The target is the epsilon chain of a bacterial ATP synthase: MSTDSPSHMNLKLLLPTEVLLEQPVTKIIAEAENGEFCLLPRHIDFVAALVPGILSFITEDGEERFAAIDRGILVKCGPDVSISAFQGIAGTHIDTLQALIDERFTVMDEHERKARSALARLEASTLRGFLNLEEPHG

The starting binder was an antibody Fv: VH: QVQLVQSGAEVKKPGASVKVSCKAFGYNLIDDRVHWVRQAPGQGLEWVGWINFDNGKTNYAQKFQGRVTMTRDTSISTAYMELSRLRSDDTAVYYCARGDQYKYILDIWGQGTMVTVSS VL: DIQMTQSPSSVSASVGDRVTIACRASESISNFVNWYQQRPGKAPQLLIYAASNLQSGVPSRFSGSGSGTDFTLTINSLQPEDFATYYCQQVYKIPSTFGGGTKLEIK

Backbone model:
Amino acid sequence: MSTDSPSHMNLKLLLPTEVLLEQPVTKIIAEAENGEFCLLPRHIDFVAALVPGILSFITEDGEERFAAIDRGILVKCGPDVSISAFQGIAGTHIDTLQALIDERFTVMDEHERKARSALARLEASTLRGFLNLEEPHG
Amino acid sequence: QVQLVQSGAEVKKPGASVKVSCKAFGYNLIDDRVHWVRQAPGQGLEWVGWINFDNGKTNYAQKFQGRVTMTRDTSISTAYMELSRLRSDDTAVYYCARGDQYKYILDIWGQGTMVTVSS
Amino acid sequence: DIQMTQSPSSVSASVGDRVTIACRASESISNFVNWYQQRPGKAPQLLIYAASNLQSGVPSRFSGSGSGTDFTLTINSLQPEDFATYYCQQVYKIPSTFGGGTKLEIK
């Protein structure tokens, strides 16, 4: 009997200091390094590393909503979809959100390159190499 | 300081219509929904519906479908609820409330408008 | 429609008491329940959202819990201003629905 299948996902977007959004949704579109992906209620469990971009989702009443998010992790466990991101802002006007992403992501691109380089050195060396990293903001 | 201020009390006869206004001060409603919730004397809260302030889309509880019309005027930050074919069991305080679209909360409420339907 | 059943319909308590108010949904709604306080002659005020998140400015003596169908609001160490009527609201499906309310009276 198909009535036991979820008709909604429970979307929760967490920032370090607050819950930015938490609501039932029917569709989620987000962006990982390998491209945009779509989650529906019947999708299997899923994990993705998100790049800075627009999160879009369809509310229970059929409206499309948006949030700009920084880098984060998305985890789908049954109907529950949790996103943990470093920064984010919600809004209804995609142009405004895109402008915010463009400004923030320029800084993150520089920090991402340095972190990736530091991580590669750490992976090639012992934990002592980890202590040699001088990160501008730990 | 954010406030929702509603129009004054109304007394109506059965079969008439009533239109209640809800004006926002100190805040732009463009990113929100305005919800309408009513409360009959001595009774609990009953959700009537909402209007999306940006695009004018509405959603009504089935009980009110066909009798309620919600509108808004973005230039004066005002939402309206009109209820037609009034009957005595429509006597209630009608509240407007700002609906956050991301956590689905009603965090700012108007003071309420008493609508009395009596012959 | 999802029906929200609150219990008790009223409770008498004294300042300093701990009170628990229950709300049951007619089907599973995950954690999509809000709680409101309504003082006599006033509009409701939000206390708790998503079952357990405390709204900004609400005293920490209020707490919420539950998931699925069964939800509770707890008030630890009642204060004089807490004597009011409390409502749960589901925001999982349209139409949104409220519980019947719980009137908290001073003993």

The site combines a stretch of target strand, E18 to P24, with nearby strands and loops. It offers hydrophobic surface at L21, F57 and A90, acidic side chains at E22, E60, D61 and E63, and a positive charge at R65. Binder residues are marked heavy or light, and numbering runs sequentially along each chain rather than by an antibody scheme. All the structures and binding outcomes here are computer predictions, not measurements.

The first variant, heavy D31L, was predicted to bind the target worse than the start. In CDR-H1, the aspartate had made a hydrogen bond to target T92, which a leucine side chain cannot do. The mutant could not be placed reliably, so that explanation is an inference. The aspartate stayed.

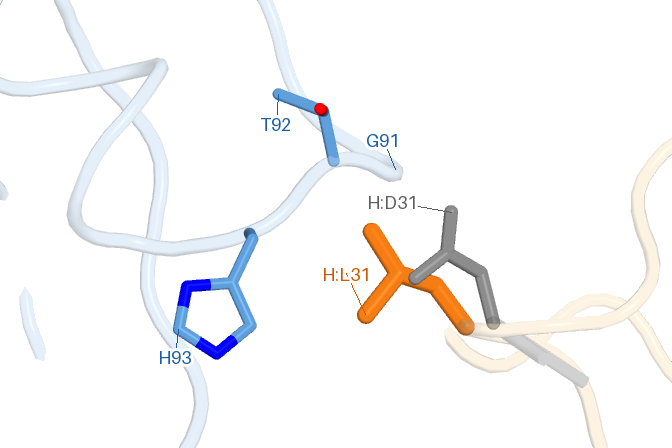
Heavy D31L near target G91, T92 and H93, with the old side chain in gray, the new one in orange and target residues in blue. These views use one predicted model apiece and draw its polar contacts as dashes; some don't hold up in repeat predictions, and the text doesn't count them.

The binder bearing heavy Y104K outperformed the start in predicted binding. This CDR-H3 tyrosine had rested against target Q23 and P24 and hydrogen-bonded to Q23. Lysine still lay along Q23 and formed a salt bridge with target E60, so a positive charge may suit this acidic edge. Neighboring contacts shifted too, including a new hydrogen bond from heavy Y102 to the backbone of target F66. The mutation was carried forward.

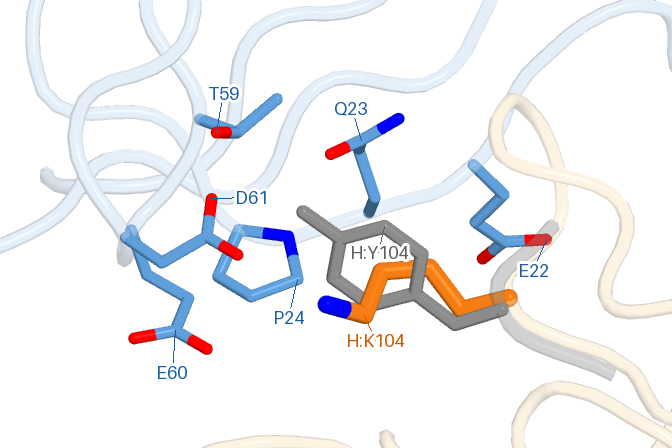
Heavy Y104K beside target Q23, P24, E60 and D61.

Versus the best design so far, light K93R was expected to bind equally well. The CDR-L3 lysine only grazed target E60, and arginine, with the same charge, merely brushed S7 and E60. The lysine was kept.

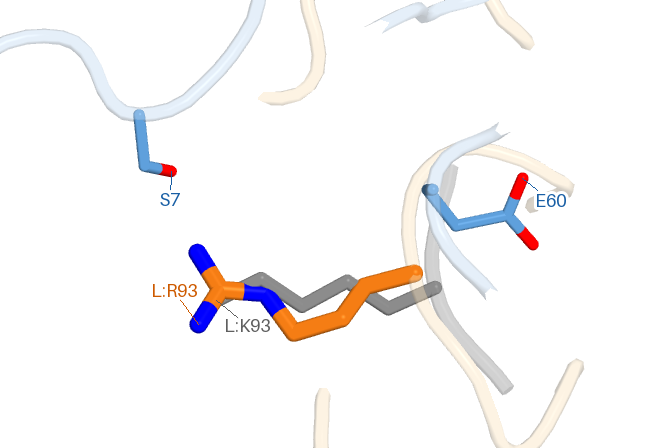
Light K93R with target S7 and E60.

No effect on affinity was expected from heavy D54E/light K93H. Heavy position 54, in CDR-H2, hardly reached target H93 with either acid, and the light-chain histidine only skimmed target H8 and E60. Heavy K104 picked up packing against target P24, with no evident benefit. Neither mutation was retained.

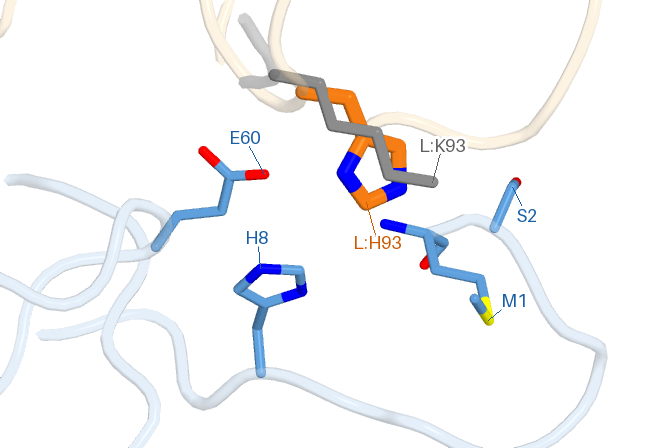
Light K93H with target M1, S2, H8 and E60.

When it came to heavy Y102W, modelled binding stayed where it was. The CDR-H3 tyrosine had nestled among target L21, F57, R65 and A90, hydrogen-bonding to the backbones of F66 and G91. Tryptophan lost those two bonds but packed against L21, A90, G91 and T92, and kept the main-chain pairing with target E22. Its larger ring may have made up for the losses, but with no net gain, tyrosine remained.

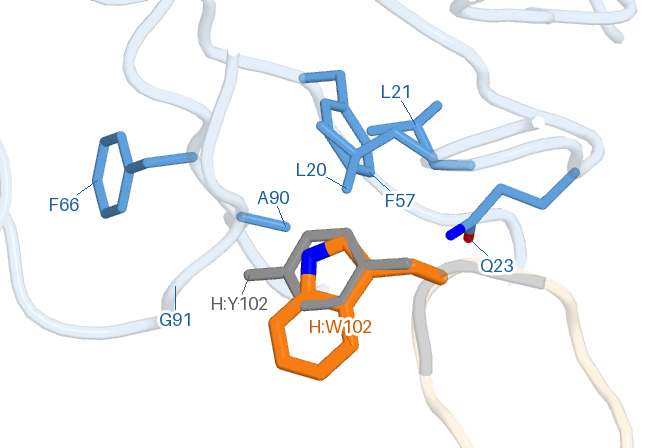
Heavy Y102W among target L21, F57, F66, A90 and G91.

The light N31Q variant was predicted to bind better and became the best design so far. Both amides hydrogen-bonded to target E22 from CDR-L1, while elsewhere heavy Q101 regained a hydrogen bond to target R65 that had disappeared with heavy Y104K. Glutamine's extra reach may allow better geometry, though the contacts alone do not settle the reason.

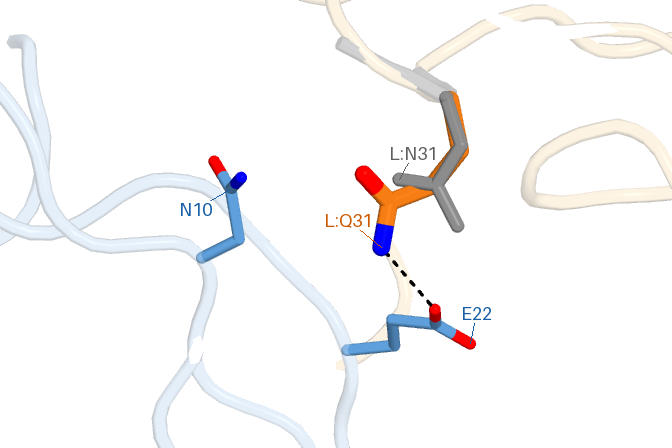
Light N31Q next to target N10 and E22.

The binder bearing heavy Y102I fell far short of the best design so far in the predictions and was dropped. Isoleucine preserved the main-chain bonds to target E22 and Q23 and still touched L21 and A90. Gone were the packing against F57, R65 and F66, the hydrogen bonds to the F66 and G91 backbones, and heavy Q101's bond to R65. Since tryptophan had been tolerated, this pocket seems to need a large ring more than hydrophobicity alone.

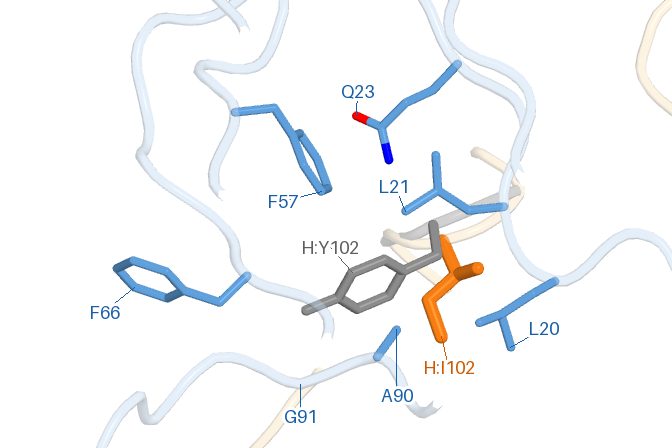
Heavy Y102I among target L21, F57, F66, A90 and G91.

Against the best design so far, heavy N52S came out level in computed binding. The shorter serine gave up the CDR-H2 asparagine's hydrogen bond to target E63, but heavy K57 formed a salt bridge with that same glutamate, which perhaps compensated. The mutation was not taken forward.

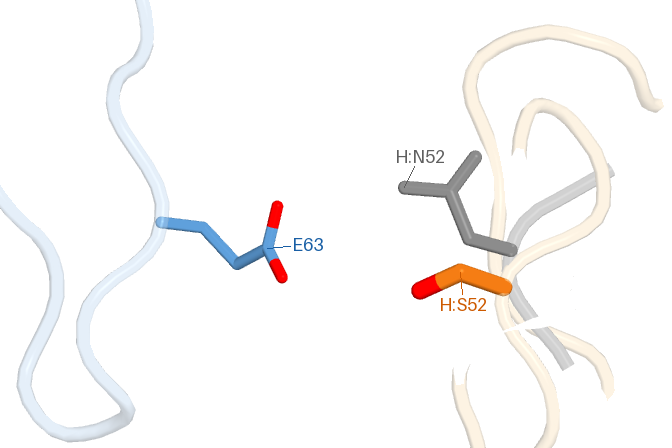
Heavy N52S and target E63.

The expected effect of heavy D54N on affinity was negligible. The aspartate had sat at the fringe of target T92 and H93, and asparagine made no lasting contact. Heavy Q101 also lost its hydrogen bond to target R65, suggesting that this bond counts for little. The aspartate was left in place.

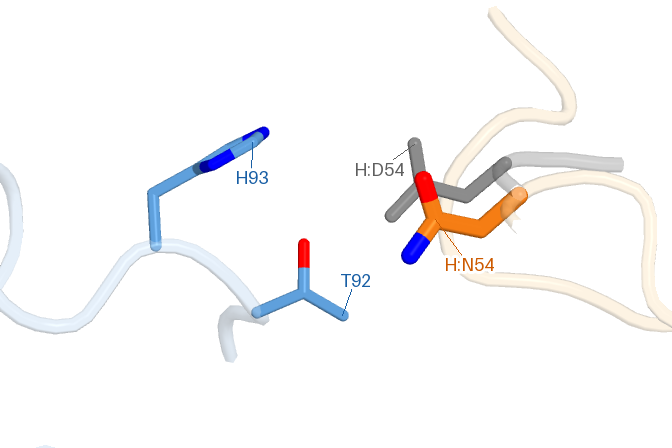
Heavy D54N near target T92 and H93.

With heavy Y102F/light Q31N, predicted binding got worse, and the pair was set aside. Phenylalanine kept most of the pocket packing but, lacking a hydroxyl, lost the bonds to the target F66 and G91 backbones. Light N31 still bonded to target E22, yet restoring it undid an earlier gain. That reversal alone might explain the decline, so the hydroxyl's worth remains uncertain.

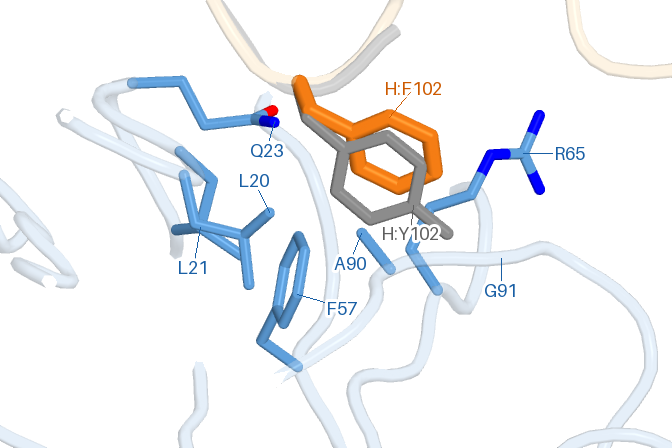
Heavy Y102F among target L21, F57, R65, A90 and G91.

The heavy Y102D/light F32L variant was predicted to bind far worse and was discarded. It removed two aromatic rings at once, the pocket tyrosine and a CDR-L1 phenylalanine that had covered target N10, E22, Q23 and P24. A small charged side chain is probably a poor match for the largely hydrophobic pocket, but no trustworthy structure emerged, and this design cannot separate the two effects.

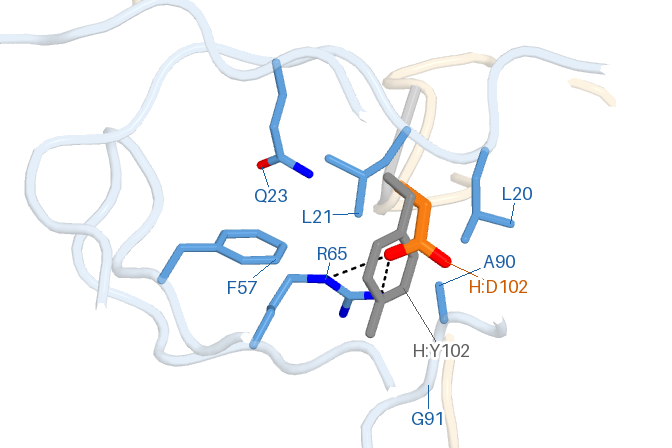
Heavy Y102D with target L21, F57, R65, A90 and G91.

The binder bearing heavy Q101E/light Y92F beat the best design so far in modelled binding, and both mutations were kept. In CDR-H3, glutamate preserved the main-chain bond to target Q23 and packed against R65 where glutamine had hydrogen-bonded, plausibly helped by their opposite charges. In CDR-L3, phenylalanine held on to target P24 and added packing against H8. New hydrogen bonds also linked the heavy D31 backbone to target R65 and light S30 to target H8. Neither mutation was tested alone, so the credit belongs to the pair.

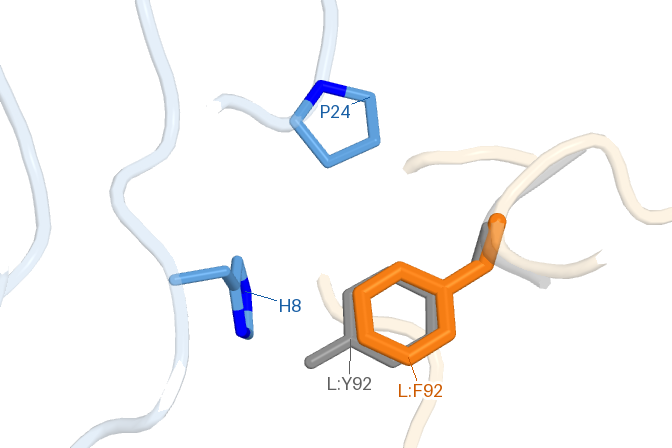
Light Y92F beside target H8 and P24.

Compared with the best design so far, light F32K was expected to bind far worse. It put a flexible, charged chain where a flat ring had lain across target N10, E22, Q23 and P24. The mutant's position on the target was too uncertain to interpret, but the chance of pairing with E22 apparently could not replace that broad packing. Phenylalanine stayed.

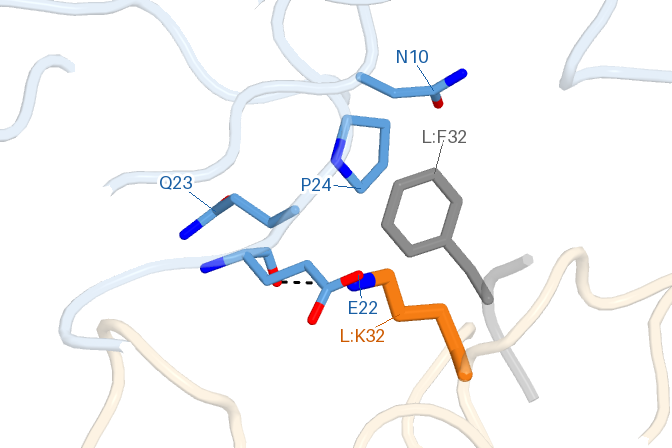
Light F32K with target N10, E22, Q23 and P24.

The predicted effect of heavy K103N on affinity was detrimental, so lysine was retained. The CDR-H3 lysine had hydrogen-bonded to the backbone of target V19, whereas asparagine bonded to the backbones of L20 and E22 and leaned on L21. Those contacts do not explain the decline, although losing a positive charge near an acidic strand may have contributed.

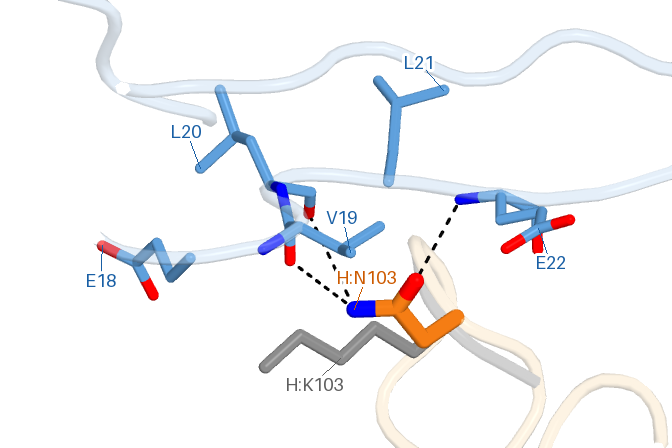
Heavy K103N along target E18 to E22.

The best design overall carried heavy Q101E/Y104K and light N31Q/Y92F, and was predicted to bind far better than the start: VH: QVQLVQSGAEVKKPGASVKVSCKAFGYNLIDDRVHWVRQAPGQGLEWVGWINFDNGKTNYAQKFQGRVTMTRDTSISTAYMELSRLRSDDTAVYYCARGDEYKKILDIWGQGTMVTVSS VL: DIQMTQSPSSVSASVGDRVTIACRASESISQFVNWYQQRPGKAPQLLIYAASNLQSGVPSRFSGSGSGTDFTLTINSLQPEDFATYYCQQVFKIPSTFGGGTKLEIK

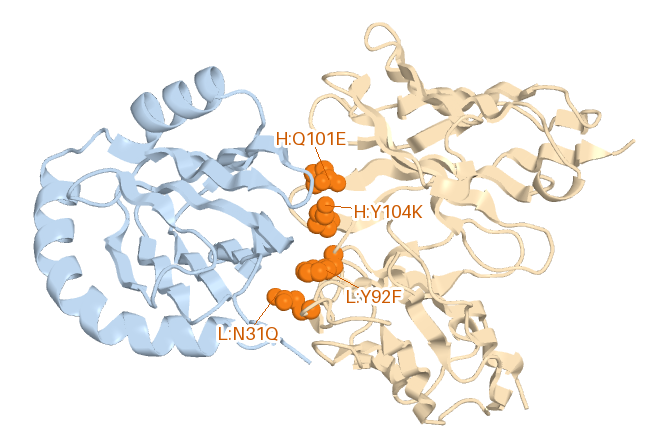
The whole final complex, with the target in pale blue, the binder in pale orange and the side chains that differ from the start as orange spheres.

For this target, the predictions favor two aromatic anchors. Heavy 102 needs a large ring, tyrosine or tryptophan, against target L21 and A90 while its backbone pairs with E22. Light 32 favors phenylalanine spread over target N10 and E22 to P24.

Around those anchors, the preferred residues are lysine at heavy 103 and 104, aspartate at heavy 31 beside target T92, and glutamine at light 31 facing target E22. Heavy E101 and light F92 are favored together, against target R65 and against H8 and P24, respectively. Heavy 52, heavy 54 and light 93 were indifferent to the modest changes tried.

The main things to avoid are a smaller, nonaromatic side chain at heavy 102 and lysine in place of the ring at light 32. Leucine at heavy 31 and asparagine at heavy 103 carried lesser, but still clear, predicted costs.